Biochemist: The target is a class D beta-lactamase from Flavobacteriaceae: MKYVLLFLFLGFFNTQAQSYLDYYFKANNINGAIVIYNENKDEWLFSTEVEPFSNTPAAAHFHLWQALVGLEEKVFKIDVKEKLMWDGVKRSFFDERKPEWNADTNLIDAIKNKNDWYFDRLQNYLPQESYLSNIKKSTFFKEIKNNELQYFWNYAALTNPNSMILFLKELKEGKLPFNKQSQQFVYNQLLKDEKLAIHTATTNYLGKRIDWTVGVYLKQSKPIYFSLRTYTSLETTELDDYERRKNLIISQIFDVLNY

The starting minibinder is: MDSVRFRAEFDDGDEDVDVDFDPTDEQLEEALALAEEARDRGAIFTVERPDGTTYLVNLKENYPDPLRYLRDIVRRLR

Predicted complex (target, then binder):
């Protein structure tokens, strides 16, 4: 019995031929990791063993959880005519002007534009205990506090590539601890067409730019989930070329897997 | 005749106060009374423009001049 388990364990370790996925990161000169869950085969693929489980800020991915909280608590509404008032504080993203952040807005546009102040406003409309309770319901986002960030980092969240896949799967299936219609609404905001749902997020963390691309590929009979996280130095990276190389990683991996 | 509609969303039914864009102090005082009741009962408080655009009003801030605050909201939504 013990030797059978040992052989299965060694066989499991040998199936980590996922090292061929890490090749595409090296080939494109990008640091990062990808996790893929192919529900058609009940198959998990990891480009590396450790990094897919290491936590970094969720950035705009956390807006999806906050949207569910806001809808459940009736602070946010689905109707595009239901808005929050801009506070008059001008905001930028990595020194890029964001006029869409500097105006009154609604939930749909806040999700689309990744508008941090919209979701941070939950703290103004909920009792602190209720807000914290809703944040702590998650097994996918680990709460942190960061006194060095101006608006949303008091209750900022960490996540990892593996957890993001589990979150997307439960969101799509309506299995999160929220109203099912709200989950369907939030999932629908990620749809680019009938074959693809995507959500991206970007932040600065420990002196590096962190970029996320997570999604659900729907071309096959069951979904294929993917979660890409990359890192780069803001000082040494040509951003247009970096964005092109990130997109190549996803397409090259999907091609070699025949997706 | 242009006005905004302040609304408190109570569990046992919504209550409204209409306030003209050039409001009287009496109109603002009625809206303030509704806002304070909404805050005390933990209800959602909103203001709606004639075109149906609706804004959530922040009830948690301590307002040194609450009538001026409501007047500024009405002016902004004109």

Structural biologist: All the structures and binding effects here are computed rather than measured, so they may be mistaken.

Biochemist: The first step is p.Val57Ile + p.Ile73Trp + p.Arg76Tyr. Binder loop residue Val57 grazes target Tyr125. In the binder's second helix, Ile73 and Arg76 touch target Met85, and Arg76 also hydrogen-bonds to the Trp86 backbone and forms a salt bridge with Asp104. Briefly, how does binding change?

Structural biologist: Predicted binding erodes severely, and no reliable complex emerges. Lost charge or crowding by two aromatic rings could be responsible. The starting design remains the baseline.

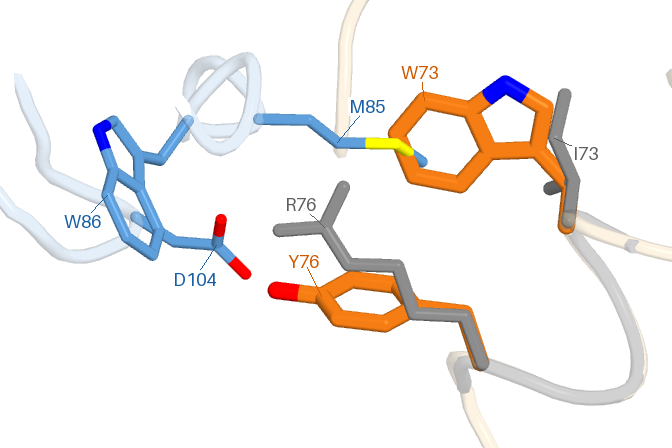
p.Arg76Tyr + p.Ile73Trp on the earlier pose by target Met85, Trp86 and Asp104, with old side chains gray, new ones orange and target residues blue. These views use one predicted model apiece and draw its polar contacts as dashes; only those that persist from model to model count as bonds in the text.

Biochemist: Binder Thr54, in strand four, makes backbone hydrogen bonds with target Lys81 and Lys83 and touches Glu82. Helical Leu77 meets target Met85. Does p.Thr54Lys + p.Leu77Phe make the binder stickier?

Structural biologist: No, far less sticky in the prediction, with no dependable pose. Threonine favors strands, so replacing it may loosen the pairing, though phenylalanine could equally crowd Met85.

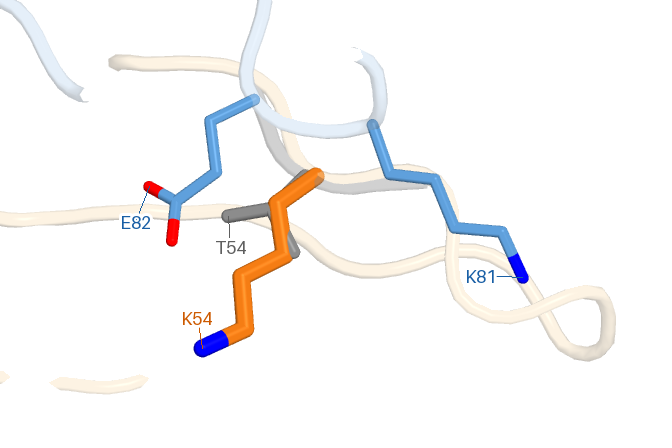
p.Thr54Lys near target Lys81 and Glu82.

Biochemist: The backbone of binder loop residue Asp51 hydrogen-bonds to target Lys81. Is the p.Asp51Asn variant a weaker or stronger partner?

Structural biologist: Much weaker, the model suggests, and its placement is uncertain. A backbone bond doesn't explain that. Perhaps aspartate's charge steadies the loop or suits this lysine-rich stretch of the target.

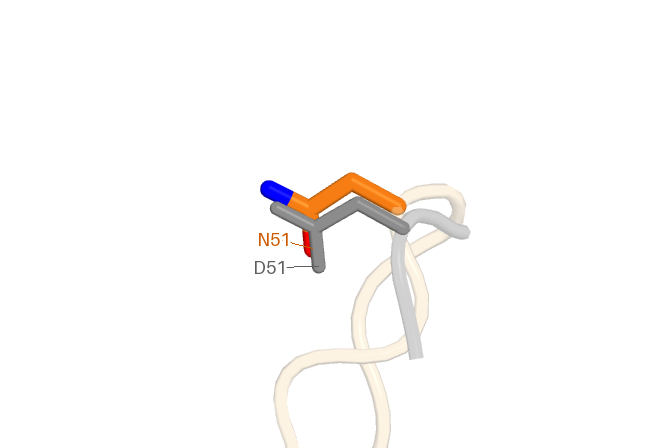
p.Asp51Asn, with no target residue near enough to draw.

Biochemist: What does p.Arg76Val alone do, replacing the arginine that reaches target Met85, Trp86 and Asp104?

Structural biologist: It greatly weakens predicted binding, leaving no credible complex. Valine is short and uncharged, so this position probably needs a long, positive side chain for Asp104.

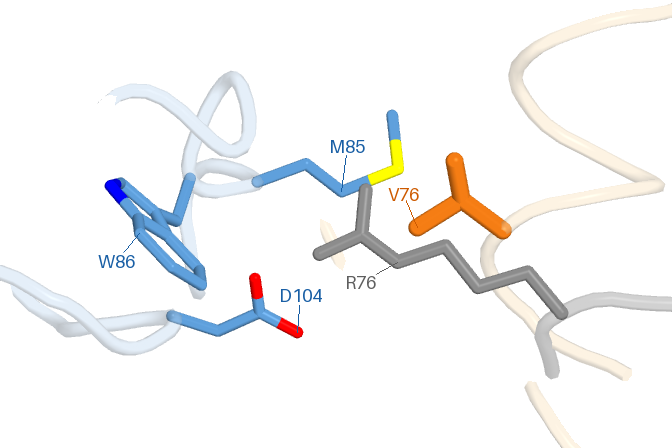
p.Arg76Val by target Met85, Trp86 and Asp104.

Biochemist: Binder Thr46 and Arg49, in strand three, have no steady target contact. What is the effect of p.Thr46Ser + p.Arg49Lys?

Structural biologist: It boosts predicted binding and becomes the baseline. Neither new residue holds onto the target either, so the contacts don't explain the gain.

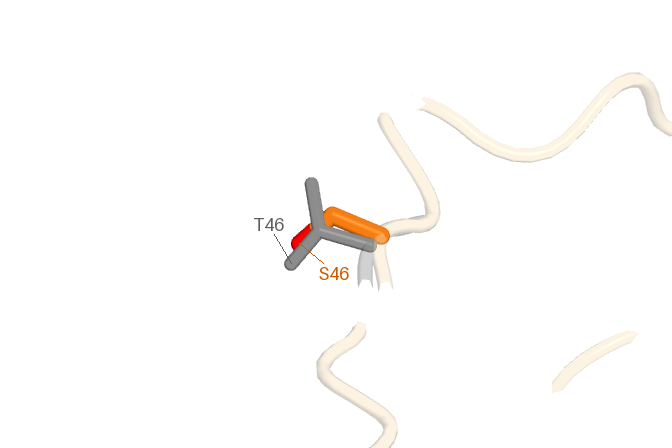
p.Thr46Ser, with no target residue within drawing range.

Biochemist: In the binder's loops, Ile44 touches target Val75, Asn58 touches target Tyr125, and Tyr63 has no lasting contact. Is p.Ile44Leu + p.Asn58Gln + p.Tyr63Arg stickier?

Structural biologist: Yes, it is predicted to be stickier, and all three carry forward. Leu44 stays against Val75, Gln58 keeps Tyr125 and adds a hydrogen bond to the target's Asn124 backbone, and Arg63 makes no steady contact. Binder Lys60 loses touch with Asn124. No single mutation can take the credit.

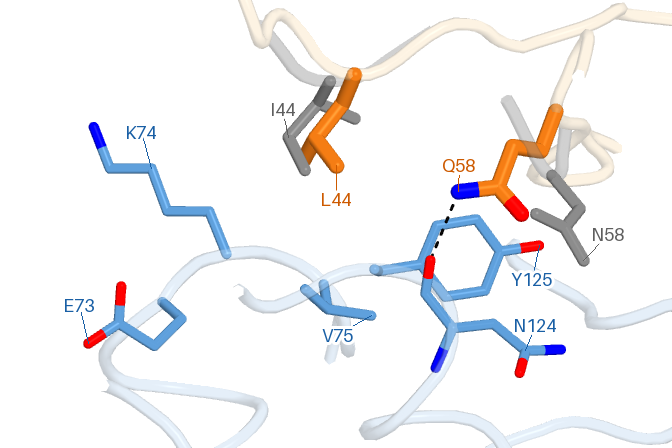
p.Ile44Leu + p.Asn58Gln near target Lys74, Val75, Asn124 and Tyr125.

Biochemist: Binder Thr53, in strand four, rests against target Lys83, and Arg76 still meets Met85, Trp86 and Asp104. Does p.Thr53Tyr + p.Arg76His give a weaker or stronger partner?

Structural biologist: A far weaker one, it appears from the prediction, with no trustworthy pose. Histidine is short and mostly neutral, so it probably can't sustain the salt bridge. Tyrosine's bulk may also interfere, and the baseline stands.

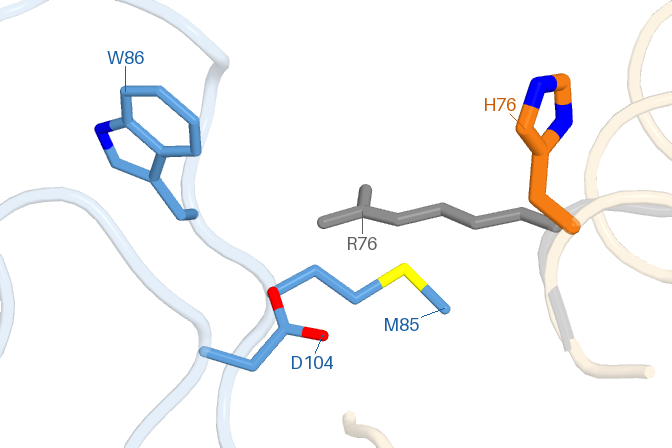
p.Arg76His on the earlier pose by target Met85, Trp86 and Asp104.

Biochemist: Binder Leu56, also in strand four, pairs its backbone with target Lys83 and lies against Leu84 and Tyr125. What does p.Leu56Ile do?

Structural biologist: It weakens computed binding. Isoleucine keeps Leu84 and Tyr125 and reaches target Val75, but the Lys83 backbone bond goes, as does binder Leu44's contact with Val75. Branching next to the backbone probably disturbs the strand's fit.

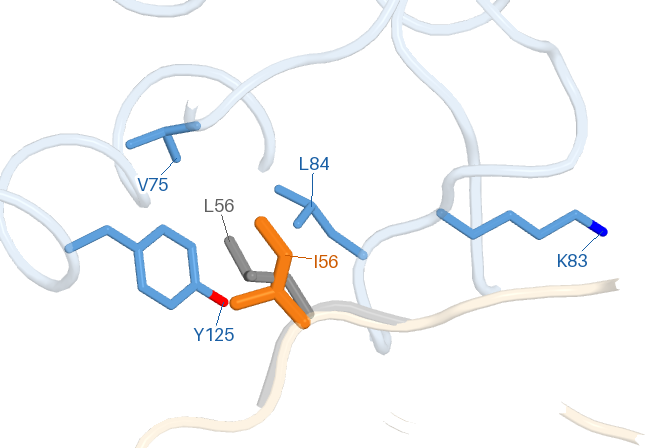
p.Leu56Ile among target Val75, Lys83, Leu84 and Tyr125.

Biochemist: Binder Leu44 touches target Val75, strand residue Tyr55 spans target Lys83, Met85 and Asp104, and Val57 now meets Met85. How does p.Leu44Glu + p.Tyr55Trp + p.Val57Gln change binding?

Structural biologist: It erodes predicted binding badly, and the complex can't be placed reliably. Two hydrophobic contacts turn polar while the central ring grows, and any of those changes might be responsible.

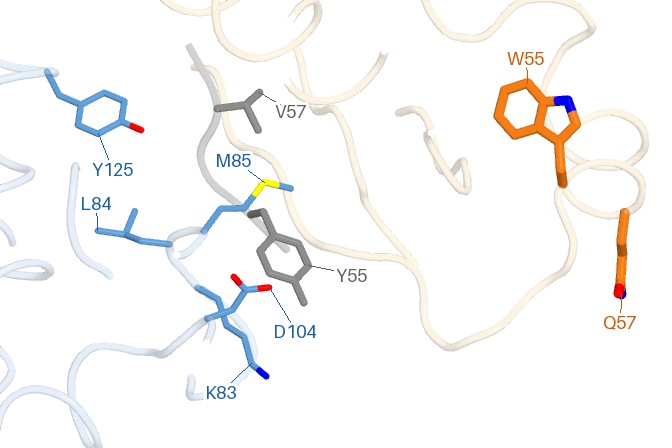
p.Tyr55Trp + p.Val57Gln on the earlier pose near target Lys83, Met85, Asp104 and Tyr125.

Biochemist: Binder Glu9, in the first strand, forms a salt bridge with target Lys77. Does p.Glu9Lys make it stickier?

Structural biologist: No, about equally sticky in the model, so the baseline keeps glutamate. The new lysine puts two positive charges close together, yet that hardly matters. Presumably these flexible side chains can spread into water, and the bridge contributes little.

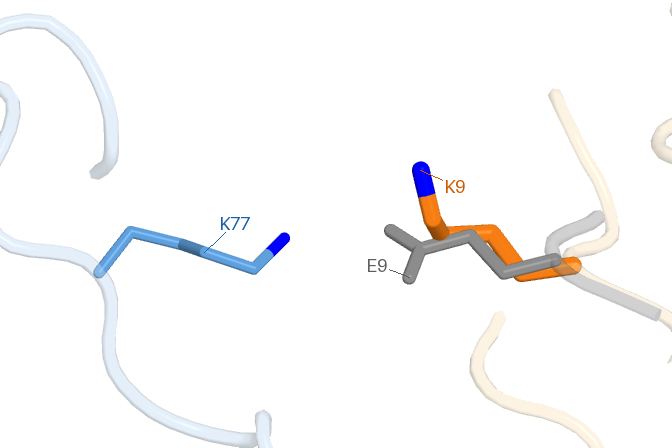
p.Glu9Lys beside target Lys77.

Biochemist: Binder Thr53 and Tyr55 both touch target Lys83, with Tyr55 also reaching Met85 and Asp104. Is p.Thr53Gln + p.Tyr55Gln a weaker or stronger partner?

Structural biologist: It is predicted to be much weaker, without a convincing pose. Flexible glutamine probably can't replace a flat ring against methionine and lysine's hydrocarbon stem, although the loss of threonine may count too.

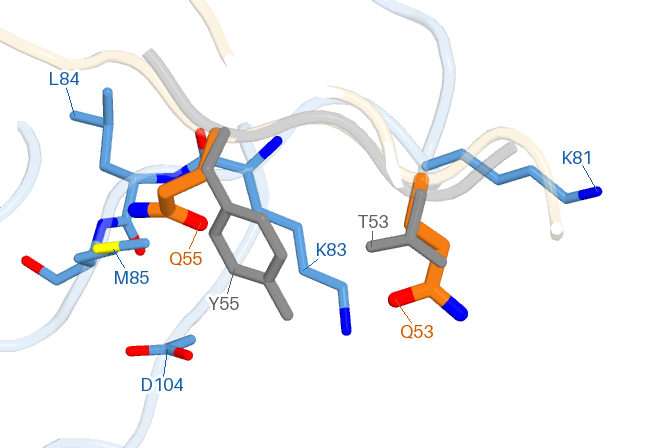
p.Tyr55Gln + p.Thr53Gln on the earlier pose near target Lys81, Lys83, Met85 and Asp104.

Biochemist: Binder Gln58 bonds to the target's Asn124 backbone and touches Tyr125. What does p.Gln58Asn, which restores the original residue, do?

Structural biologist: It strengthens predicted binding and gives a new baseline. Asn58 now nestles against target Arg121 and Asn124, hydrogen-bonding to the latter. Binder Lys60 regains Asn124 and Ile73 regains Met85, while the Glu9 bridge, Arg76's bond to Trp86 and Leu77's contact with Met85 disappear. The shorter amide seems to fit this target helix better, so the earlier triple's gain may owe more to Leu44 or Arg63.

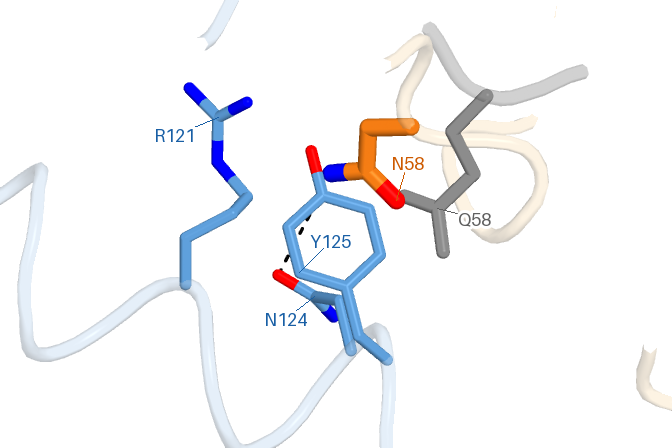
p.Gln58Asn by target Arg121, Asn124 and Tyr125, with the old binder laid onto the new pose.

Biochemist: Binder Tyr55 covers target Lys83, Met85 and Asp104, and Val57 just brushes target Tyr125. Briefly, what follows from p.Tyr55Lys + p.Val57Ala?

Structural biologist: Predicted binding erodes sharply, and no pose is dependable. Lysine removes the ring and brings positive charge near Lys83. Tyrosine looks hard to replace, but each substitution there comes with other mutations, so that is an inference.

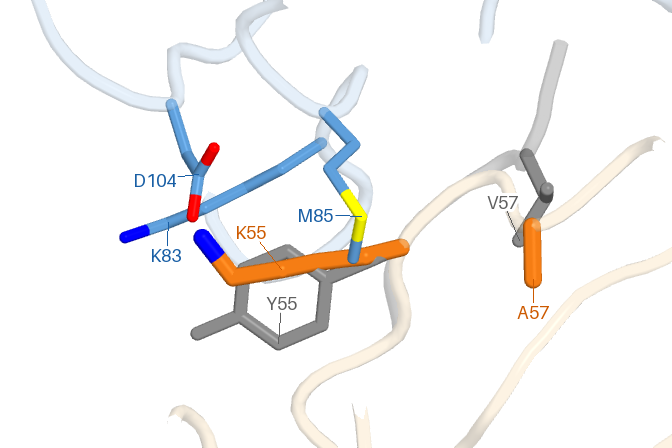
p.Tyr55Lys + p.Val57Ala on the earlier pose near target Lys83, Met85 and Asp104.

Biochemist: Binder Asp51 has its backbone bond to target Lys81, and helical Tyr69 only skims target Met85. Does p.Asp51Tyr + p.Tyr69Phe add stickiness?

Structural biologist: No, the modelled binder is far less sticky and has no reliable position. As with asparagine, position 51 loses its negative charge, which may be enough, though Phe69 could contribute.

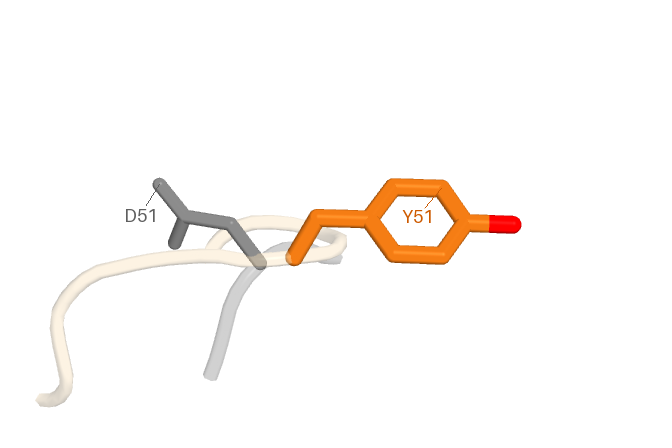
p.Asp51Tyr, with no target residue close enough to show.

Biochemist: Binder Asn58 touches target Arg121 and hydrogen-bonds to Asn124. Is p.Asn58Tyr a weaker or stronger partner?

Structural biologist: Weaker, by the prediction. The ring lies against Asn124 and Tyr125 but gives up Arg121 and the hydrogen bond. Binder Leu56 loses a backbone bond to Tyr125, and Lys60 leaves Asn124. The Glu9 bridge and Leu77's contact return, apparently without compensating. A small amide seems to suit the site better.

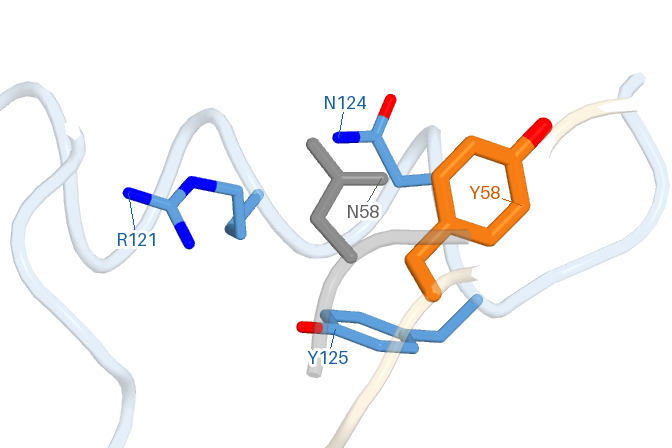
p.Asn58Tyr by target Arg121, Asn124 and Tyr125.

Biochemist: Binder Gly52, at the start of strand four, lightly touches target Lys81, and loop residue Lys60 rests on target Asn124. What does p.Gly52Met + p.Lys60Arg do?

Structural biologist: It greatly weakens computed binding. The binder shifts, with Met52 and Arg60 only grazing those same partners. Binder Leu44 loses its contact with Tyr125, and Asn58 loses Arg121 and its bond to Asn124. The backbone may need glycine's freedom here, or arginine may dislodge the loop.

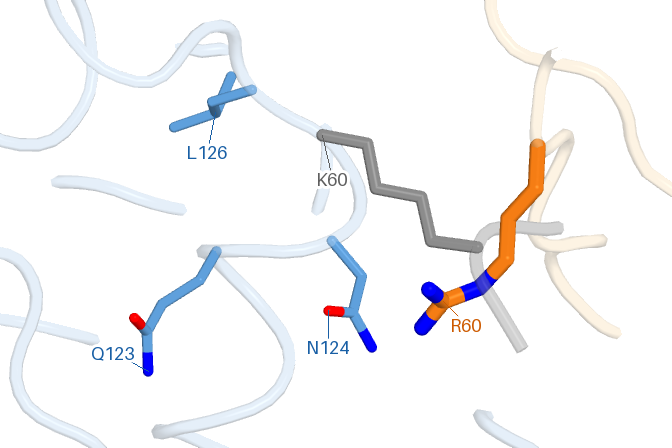
p.Lys60Arg near target Gln123, Asn124 and Leu126.

Biochemist: Binder loop residue Phe21 has no steady target contact, while Asn58 engages target Arg121 and Asn124. How does p.Phe21Leu + p.Asn58Pro change binding?

Structural biologist: It erodes predicted binding heavily. Leu21 stays clear of the target, and Pro58 touches only Tyr125. Binder Leu56 gains target Val75, and the Glu9 bridge and Arg76's bond to Trp86 return. Proline lacks the amide and stiffens the loop, a plausible cause, though Leu21 might also unsettle the fold.

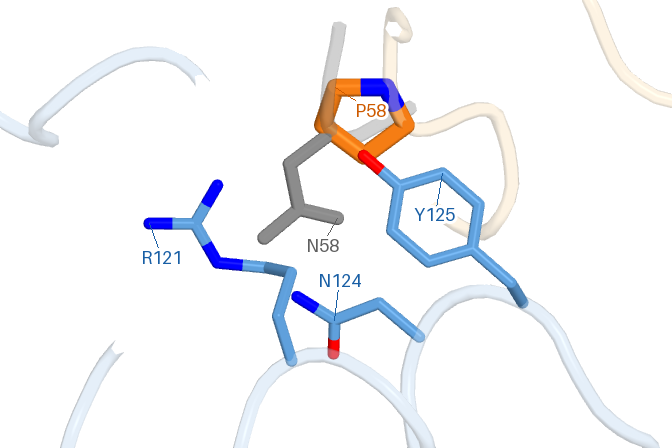
p.Asn58Pro by target Arg121, Asn124 and Tyr125.

Biochemist: Binder Glu15, in strand two, makes no lasting contact. Arg76 touches target Met85 and pairs with Asp104. Does p.Glu15Val + p.Arg76Lys make the binder stickier?

Structural biologist: Yes, stickier as predicted, and both mutations join the baseline. Lys76 leaves Met85 but keeps the salt bridge, supporting the idea that positive charge matters here. Binder Glu61 now touches target Asp87 despite their like charges, and Thr54 leaves Glu82. Val15 has no steady contact but could stabilize its strand, so the credit can't be assigned.

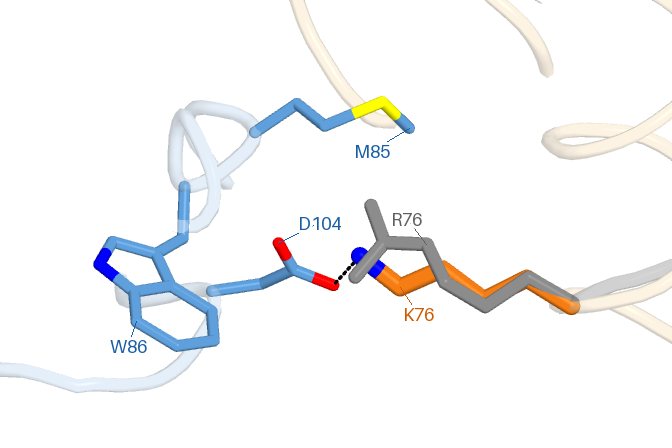
p.Arg76Lys by target Met85, Trp86 and Asp104.

Biochemist: Which design is best overall?

Structural biologist: That one, with a confidently modelled interface and far better predicted binding than the start. It carries p.Glu15Val + p.Ile44Leu + p.Thr46Ser + p.Arg49Lys + p.Tyr63Arg + p.Arg76Lys, and its sequence is: MDSVRFRAEFDDGDVDVDVDFDPTDEQLEEALALAEEARDRGALFSVEKPDGTTYLVNLKENRPDPLRYLRDIVRKLR

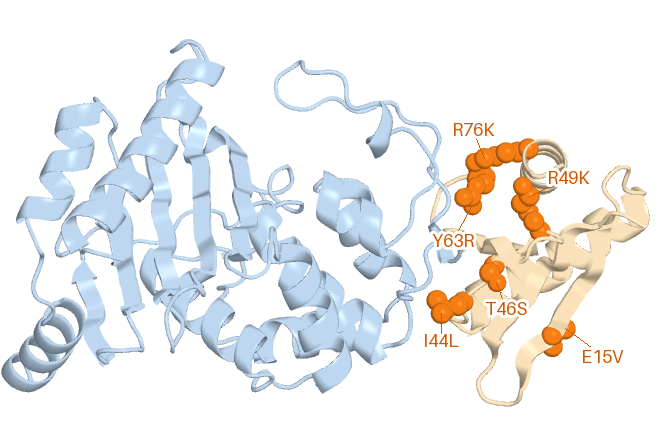
The final complex, target pale blue and binder pale orange, with side chains that differ from the start as orange spheres.

Biochemist: What does this target want from a binder?

Structural biologist: The predictions favor a strand that pairs backbone to backbone with the target from Lys81 to Met85, through binder Thr54 and Leu56. Leucine suits position 56 better than isoleucine, against target Leu84 and Tyr125. They also favor aspartate at 51, a small amide at 58 for target Arg121 and Asn124, and a long, positive side chain at 76 for target Asp104.

With less certainty, because these positions only change in combinations, they favor keeping binder Gly52, Thr53 and Lys60, the Tyr55 ring across target Lys83, Met85 and Asp104, and aliphatic residues at 44 and 73 for target Tyr125 and Met85. The salt bridge from binder Glu9 looks dispensable. They argue against neutralizing 51 or 76, putting a ring at 58, or disturbing the paired strand.